# Nanobody substitutions against a FlgD/Vpr Ig-like domain

The starting design was a 118-residue nanobody (VHH) with no reliably defined position on its target, a FlgD/Vpr Ig-like domain-containing protein from a Gemmatimonadota bacterium. All structures and outcomes were computed, with the predicted interface as the basis for comparison, and none was measured.

Target sequence: MHANAPNPFNAETIISFDLPDAGEARLAVFNLAGQQVAQLIDRPLDAGHHTYRWNARTDDGRPLATGVYLYRLEALGMIRSGKRLLLR

Starting nanobody: QVQLQESGGGLVQAGGSLRLSCAASGYTDGIDVMGWYRQAPGKEREFVAAIDDDGRTVYADSVKGRFTISRDNAKNTVYLQMNSLKPEDTAVYYCAAVILKPPISIYWGQGTQVTVSS

Predicted starting complex, target first:
């Protein structure tokens, strides 16, 4: 019997960041072809620590294949990028 | 600008092994992720394995336990050790490299053929 793996929503899809001030925030996810596959946040956020659990789905709700996905956070006049290694 | 050169493909019997290499050259400073994708005839390119600059790895379910990815950061080279090969593994294998510094850059190699006979 194989032990069940952790739910991928809980372990490998959590995105965390800190905002020093309140402001508009955009968080989007891209595949390696450069295509946007999800827009997770497009709204004002308060200052402080933020944690977003991404469900590894496109905006249409379809699951993403296992692969490498890149996120881009735009907030407070700054752009941050990172990688996520997604196992599905 | 980065150039990727794959090597190590070939013909092997089912159950056999191959080791692929992908060397990055050019302006390779800051490569954050390297990995492998594959494409069988008539199919879309699919993810195989990737490794980041911290050594974290991810594998497609179809290759877990049989394939191992590794990276030599000093040489900007990634390796794919493929064991217990199956005919379903037959494909062109492509190396990819990602630089996350803006603008985000993604580079692909030309591919190397792997053919697994039954």
């Amino acid at each position: 019997m194989h032990a069940n793996a952790p739910n991928p929503f809980n372990a490998e899809t959590i995105i965390s960041f800190d905002l020093p001030d309140a402001g508009e925030a955009r968080l989007a996810v891209f595949n390696l072809a450069g295509q946007q596959v999800a827009q997770l946040i497009d709204r004002p956020l308060d200052a402080g620590h933020h944690t977003y659990r991404w469900n590894a789905r496109t905006d249409d709700g379809r699951p993403l294949a296992t692969g490498v996905y890149l996120y881009r956070l735009e907030a407070l006049g700054m752009i941050r990028s990172g990688k996520r290694l997604l196992l599905r | 600008q980065v150039q990727l050169q794959e090597s190590g493909g070939g013909l092997v019997q089912a159950g056999g092994s191959l080791r692929l290499s992908c060397a990055a050259s050019g302006y390779t400073d800051g490569i954050d992720v390297m990995g492998w994708y594959r494409q069988a005839p008539g199919k879309e390119r699919e993810f195989v394995a990737a490794i980041d600059d911290d050594g974290r790895t991810v594998y497609a379910d179809s290759v877990k336990g049989r394939f191992t990815i590794s990276r030599d950061n000093a040489k900007n080279t990634v390796y794919l050790q493929m064991n217990s090969l199956k005919p379903e593994d037959t494909a062109v294998y492509y190396c990819a490299a990602v630089i996350l510094k803006p603008p985000i850059s993604i580079y692909w190699g030309q591919g190397t053929q792997v053919t697994v006979s039954s």

Each candidate was built from and compared with the best design so far, called the reference. Numbering is sequential along each chain, and residues belong to the nanobody unless assigned to the target.

## 1. Val33 to Gln

Val33 in CDR1, which had no assignable contacts, was changed to Gln. Predicted binding was reduced. The candidate also lacked a reliable pose, so contacts could not explain the result, and Val33 stayed.

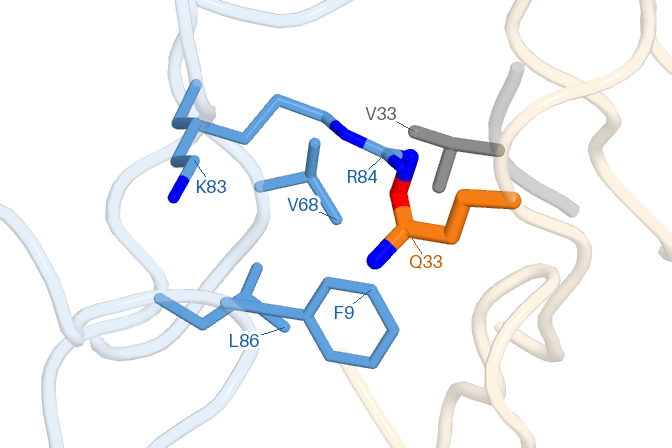
Val33 to Gln near target Val68 and Lys83, with the old side chain gray, the new one orange and target residues blue. In every panel, a dashed line is a polar contact in that particular model; a bond that most other predictions lack is treated as absent in the text.

## 2. Val58 to Ile and Ile106 to Val

Val58 in CDR2 became Ile, and Ile106 in CDR3 became Val; neither had defined partners beforehand. Predicted affinity rose, and this candidate became the reference. A pose emerged, with Ile58 against target Thr66, Gly67, Leu86 and Leu87, and Val106 against target Leu32. Nonpolar packing probably helped seat the nanobody, although the two contributions were not separated.

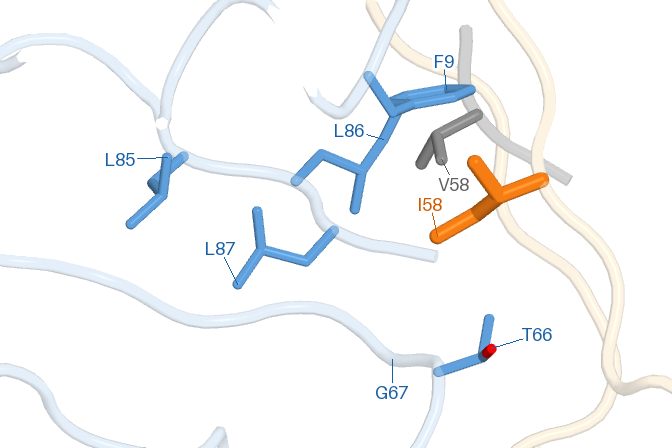
Val58 to Ile with target Thr66, Gly67, Leu86 and Leu87.

## 3. Thr57 to Leu and Val98 to Met

Thr57 in CDR2, which made no consistent contact, was replaced by Leu, and Val98 in CDR3, which rested on target Leu32, by Met. The pair was predicted to be severely damaging and was dropped. The pose became uncertain again. The longer Met may have disrupted packing around target Leu32, but Leu57 could also have contributed.

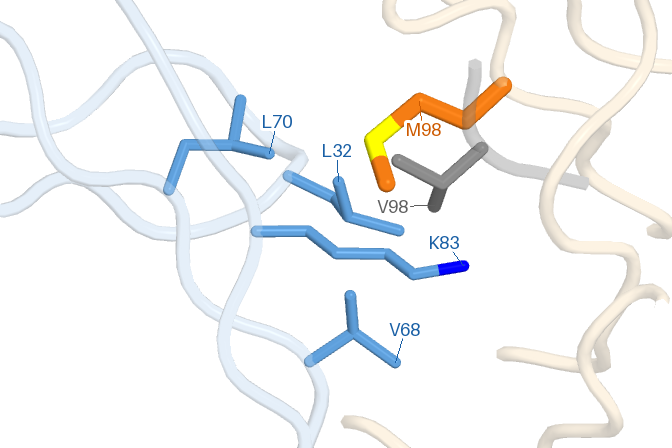
Val98 to Met with target Leu32, Val68 and Leu70.

## 4. Pro103 to Asp

Pro103 in CDR3 had no lasting contact with the target and was changed to Asp. Computed binding went up, and Asp103 was carried forward. It formed a salt bridge with target Arg72 and packed against target Ile79. Elsewhere, Asp52 gained packing on target Lys83, and Leu100 on target Ser81. Pairing a carboxylate with the positive arginine probably anchored the loop.

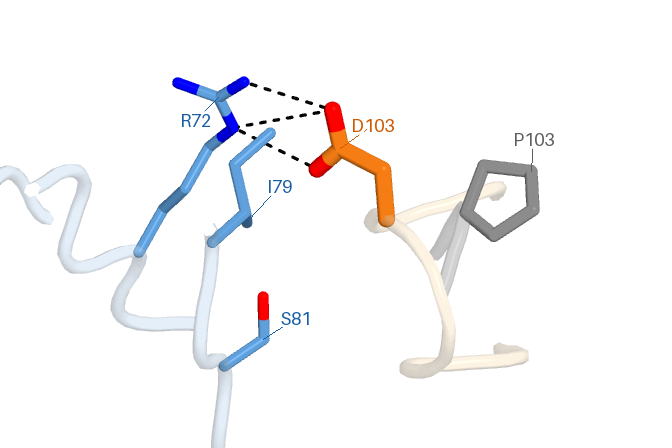
Pro103 to Asp with target Arg72, Ile79 and Ser81.

## 5. Arg56 to Gly

Arg56 in CDR2, whose positive charge lay near that of target Lys83, was replaced by Gly. Predicted affinity decreased, so Arg56 remained. Gly56 only grazed target Leu85, and Asp103 lost its packing on target Ile79. Any relief from charge repulsion was apparently outweighed, perhaps by the missing side chain or a more flexible loop.

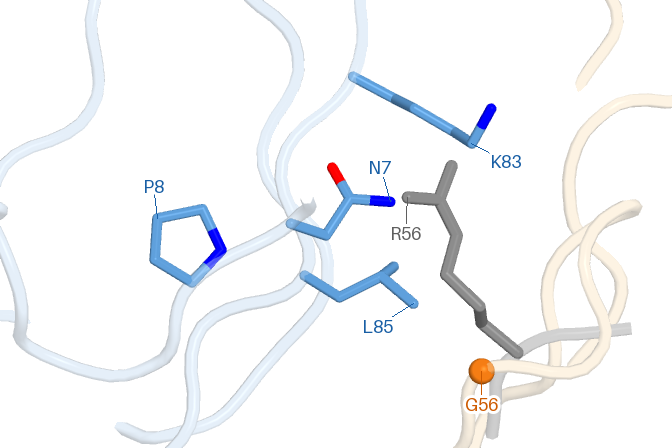
Arg56 to Gly with target Asn7, Pro8, Lys83 and Leu85.

## 6. Val106 to Ile

Val106, which lay against target Leu32, was returned to the original Ile. Predicted binding was improved, giving a new reference. Ile106 reached both Leu32 and Leu70 of the target, suggesting that its extra carbon filled this hydrophobic patch better. Ile58 picked up contact with target Leu86, while Asp52 lost contact with target Leu85. In hindsight, Ile58 was the likelier source of the gain in candidate 2.

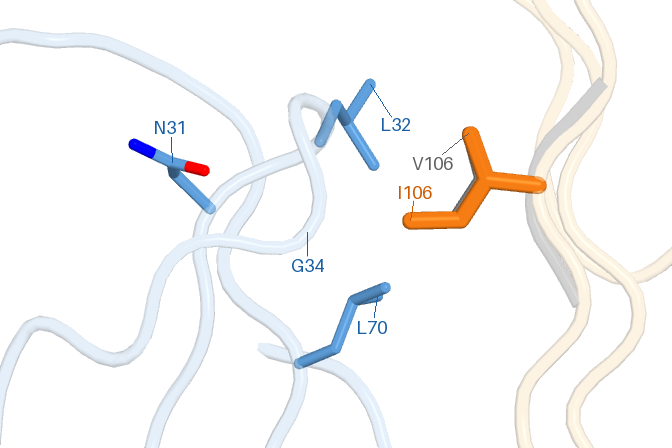
Val106 to Ile with target Leu32 and Leu70.

## 7. Arg56 to Asn and Thr57 to Ile

Arg56, now hydrogen-bonded to the backbone of target Asn7 but still near target Lys83, became Asn. Thr57, without a persistent partner, became Ile. Predicted affinity increased, and both were kept.

Asn56 packed against target Pro8, which Ile57 only brushed. Asp54 gained a salt bridge with target Lys83, and Asp52 gained a hydrogen bond to target Asn7 and packing on target Leu85. Ile58 lost target Thr66 and Leu86. Removing the positive charge while retaining a side chain may have let the acidic loop settle around the lysine, though neither substitution was tested alone.

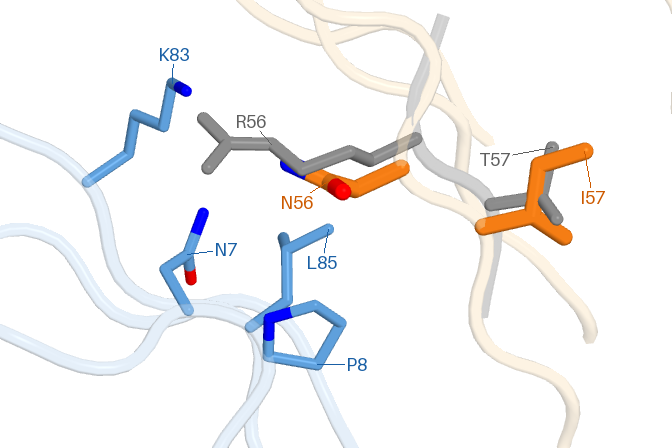
Arg56 to Asn and Thr57 to Ile with target Asn7, Pro8, Lys83 and Leu85.

## 8. Asp54 to Tyr

Asp54 in CDR2, a salt-bridge partner of target Lys83, was changed to Tyr. Computed binding went down sharply, and Asp54 was retained. Tyr54 lay on target Ala5 and Pro6, and Asn56 hydrogen-bonded to the backbone of that proline. However, Asp52 lost its bonds to target Asn7 and Lys83, and Ile58 left target Leu87. The new contacts apparently could not replace the charged network.

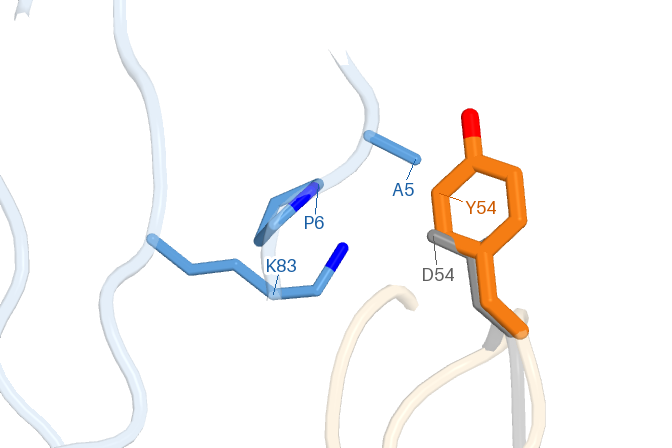
Asp54 to Tyr with target Ala5, Pro6 and Lys83.

## 9. Met34 to Thr and Ile58 to Val

Met34 in CDR1, which had no regular target contact, became Thr. Ile58, which touched target Pro8, Gly67, Leu85 and Leu87, became Val. Predicted affinity fell, and the reference stood. Val58 lost target Gly67, while Thr34 remained uninvolved at the interface. Poorer filling by Val was a plausible cause, although an indirect effect of Thr34 could not be excluded.

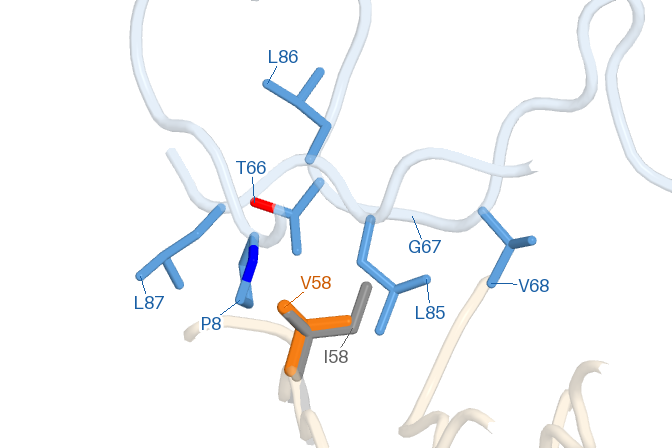
Ile58 to Val with target Pro8, Gly67, Leu85 and Leu87.

## 10. Asn56 to Arg and Ile58 to Val

Asn56, on target Pro8, and Ile58, spanning target Pro8, Gly67, Leu85 and Leu87, reverted to Arg and Val. Predicted binding was greatly reduced, and neither reversion was kept. Arg56 contacted target Asn7 and Pro8 but again brought positive charge near target Lys83. The Asp54 salt bridge disappeared, as did the contacts of Asp52 with target Asn7 and Leu85. Val58 held only the target leucines, so repulsion and thinner packing may have compounded each other.

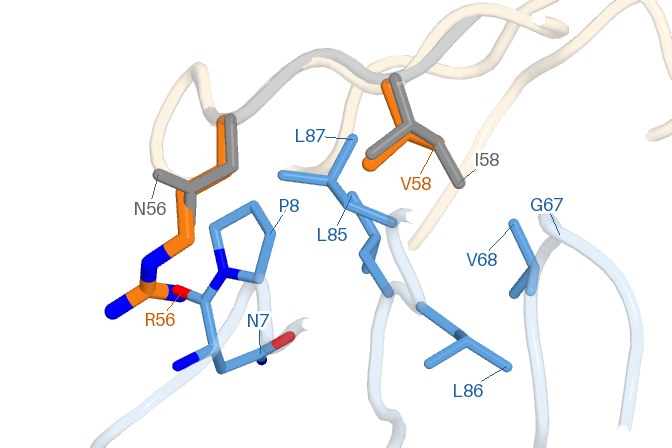
Asn56 to Arg and Ile58 to Val with target Asn7, Pro8, Leu85 and Leu87.

## 11. Ile58 to Leu and Ile106 to Thr

Ile58, in the same site beside target Leu85 and Leu87, was changed to Leu, and Ile106, on target Leu32 and Leu70, to Thr. Predicted affinity fell steeply, and both isoleucines stayed. Leu58 additionally reached target Thr66 and Leu86, yet Asp52 and Asp54 lost the same contacts as in candidate 10. Thr106 still touched target Leu32 and hydrogen-bonded to its backbone but lost target Leu70. Either a shifted CDR2 or a smaller, polar residue on the leucine patch could have been responsible.

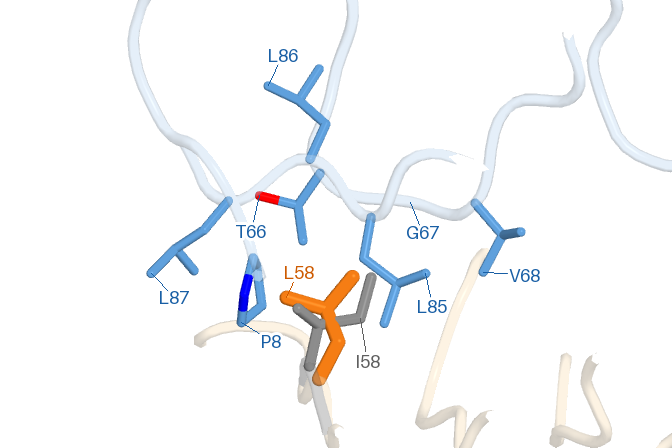
Ile58 to Leu with target Thr66, Gly67, Leu85, Leu86 and Leu87.

## 12. Ile58 to Tyr

Ile58, bridging target Pro8, Gly67, Leu85 and Leu87, was replaced by Tyr. The substitution was predicted to be highly damaging and was discarded. Of those partners, Tyr58 kept only Leu85. Tyr37, Phe47 and Leu100 found new contacts, but Val33 lost target Val68, and Asp52 lost target Asn7 and Leu85. The ring was probably too bulky and displaced the nanobody.

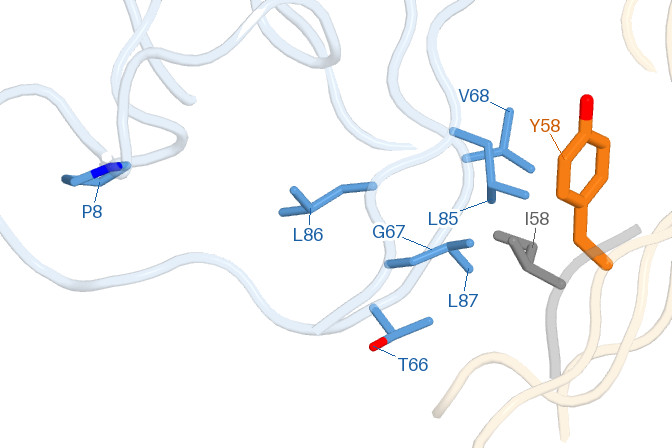
Ile58 to Tyr with target Pro8, Gly67, Leu85 and Leu87.

## 13. Asp103 to Trp

Asp103, which paired with target Arg72 and touched target Ile79, became Trp. Computed binding went down, so Asp103 was kept. The indole found no stable partner, and losing the salt bridge without compensation probably explained the decline.

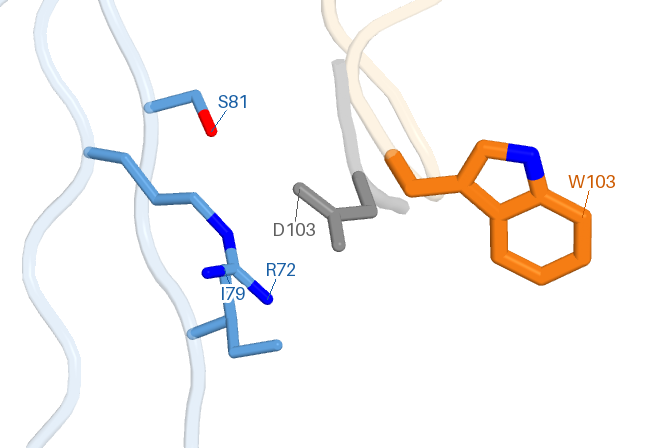
Asp103 to Trp with target Arg72 and Ile79.

## 14. Asp52 to Glu and Ile57 to Phe

In CDR2, Asp52, which engaged target Asn7, Lys83 and Leu85, became Glu, and Ile57, which skimmed target Pro8, became Phe. Predicted affinity decreased, and the pair was set aside. Glu52 preserved the same interactions, while Phe57 lightly touched target Pro8 and Leu85. Asp32 gained packing on target Lys83, but Asp53 and Asp54 lost their salt bridges to it. The longer Glu may have disturbed the acidic cluster, although Phe57 could have shared responsibility.

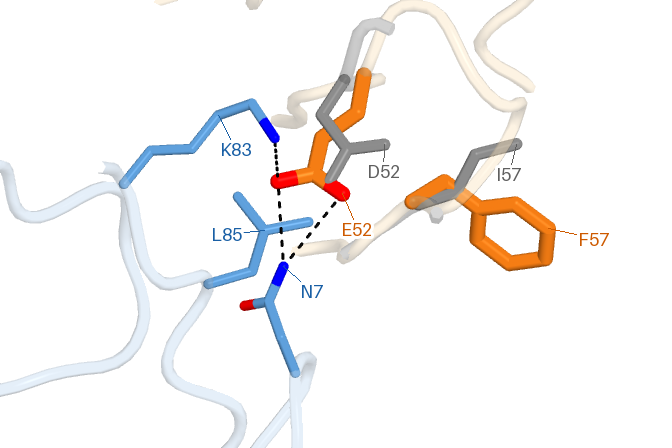
Asp52 to Glu and Ile57 to Phe with target Asn7, Lys83 and Leu85.

## 15. Asp103 to Tyr

Asp103, still contacting target Arg72 and Ile79, was changed to Tyr. Predicted binding was reduced, and the reference was retained. Tyr103 preserved the packing on target Ile79 but could not form the salt bridge. Together with Pro and Trp, this pointed to charge as the useful property here.

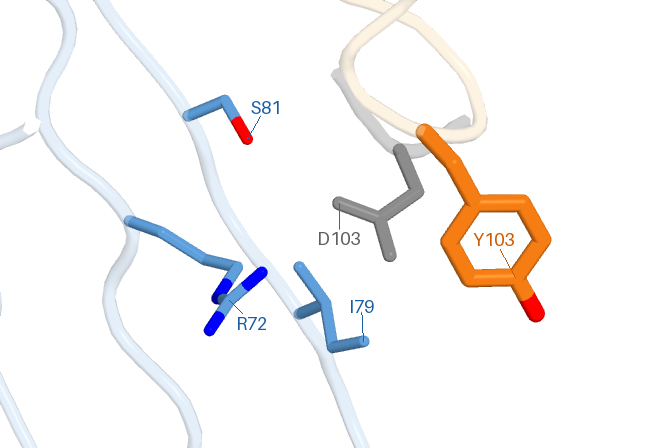
Asp103 to Tyr with target Arg72 and Ile79.

## 16. Ala96 to Pro and Pro102 to Asp

In CDR3, Ala96 became Pro and Pro102 became Asp; they had marginal contacts with target Leu32 and Ile79, respectively. Predicted binding was essentially unchanged, and the reference stayed. Pro96 packed against target Leu32, and the Asp102 backbone hydrogen-bonded to target Ser81. The contacts did not explain why these additions brought no net benefit.

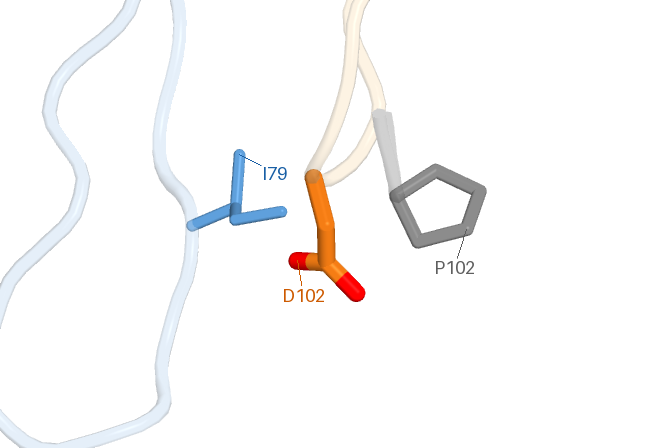
Pro102 to Asp with target Ile79.

## The best design and what the predictions favor

Candidate 7 was the best design, with a confidently modelled interface and much higher predicted affinity than the start. It carried Arg56 to Asn, Thr57 to Ile, Val58 to Ile and Pro103 to Asp.

Final nanobody: QVQLQESGGGLVQAGGSLRLSCAASGYTDGIDVMGWYRQAPGKEREFVAAIDDDGNIIYADSVKGRFTISRDNAKNTVYLQMNSLKPEDTAVYYCAAVILKPDISIYWGQGTQVTVSS

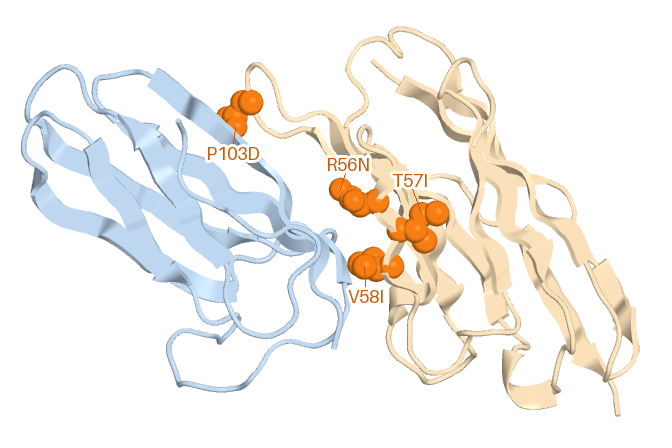
The final complex, with the target pale blue, the nanobody pale orange and side chains differing from the start as orange spheres.

The predictions favored acidic side chains opposite the target's positive charges: Asp52, Asp53 and Asp54 around Lys83, and Asp103 facing Arg72. Nearby, neutral Asn56 against target Pro8, introduced with Ile57, was preferred.

They also favored branched hydrophobic residues of suitable size. Ile58 fitted among target Pro8, Gly67, Leu85 and Leu87, and every candidate with Val, Leu or Tyr in its place had lower computed binding. Val98 and Ile106 covered target Leu32 and Leu70, with framework Tyr37 and Trp108 also meeting target Leu32. Val33, Phe47, Leu100 and Ile104 supplied further packing.

On these predictions, a binder should avoid aromatic rings at positions 54, 58 and 103, positive charge or glycine at 56, and a shorter side chain at 106. It should also avoid gaining contacts at the expense of the salt bridges to target Lys83 and Arg72.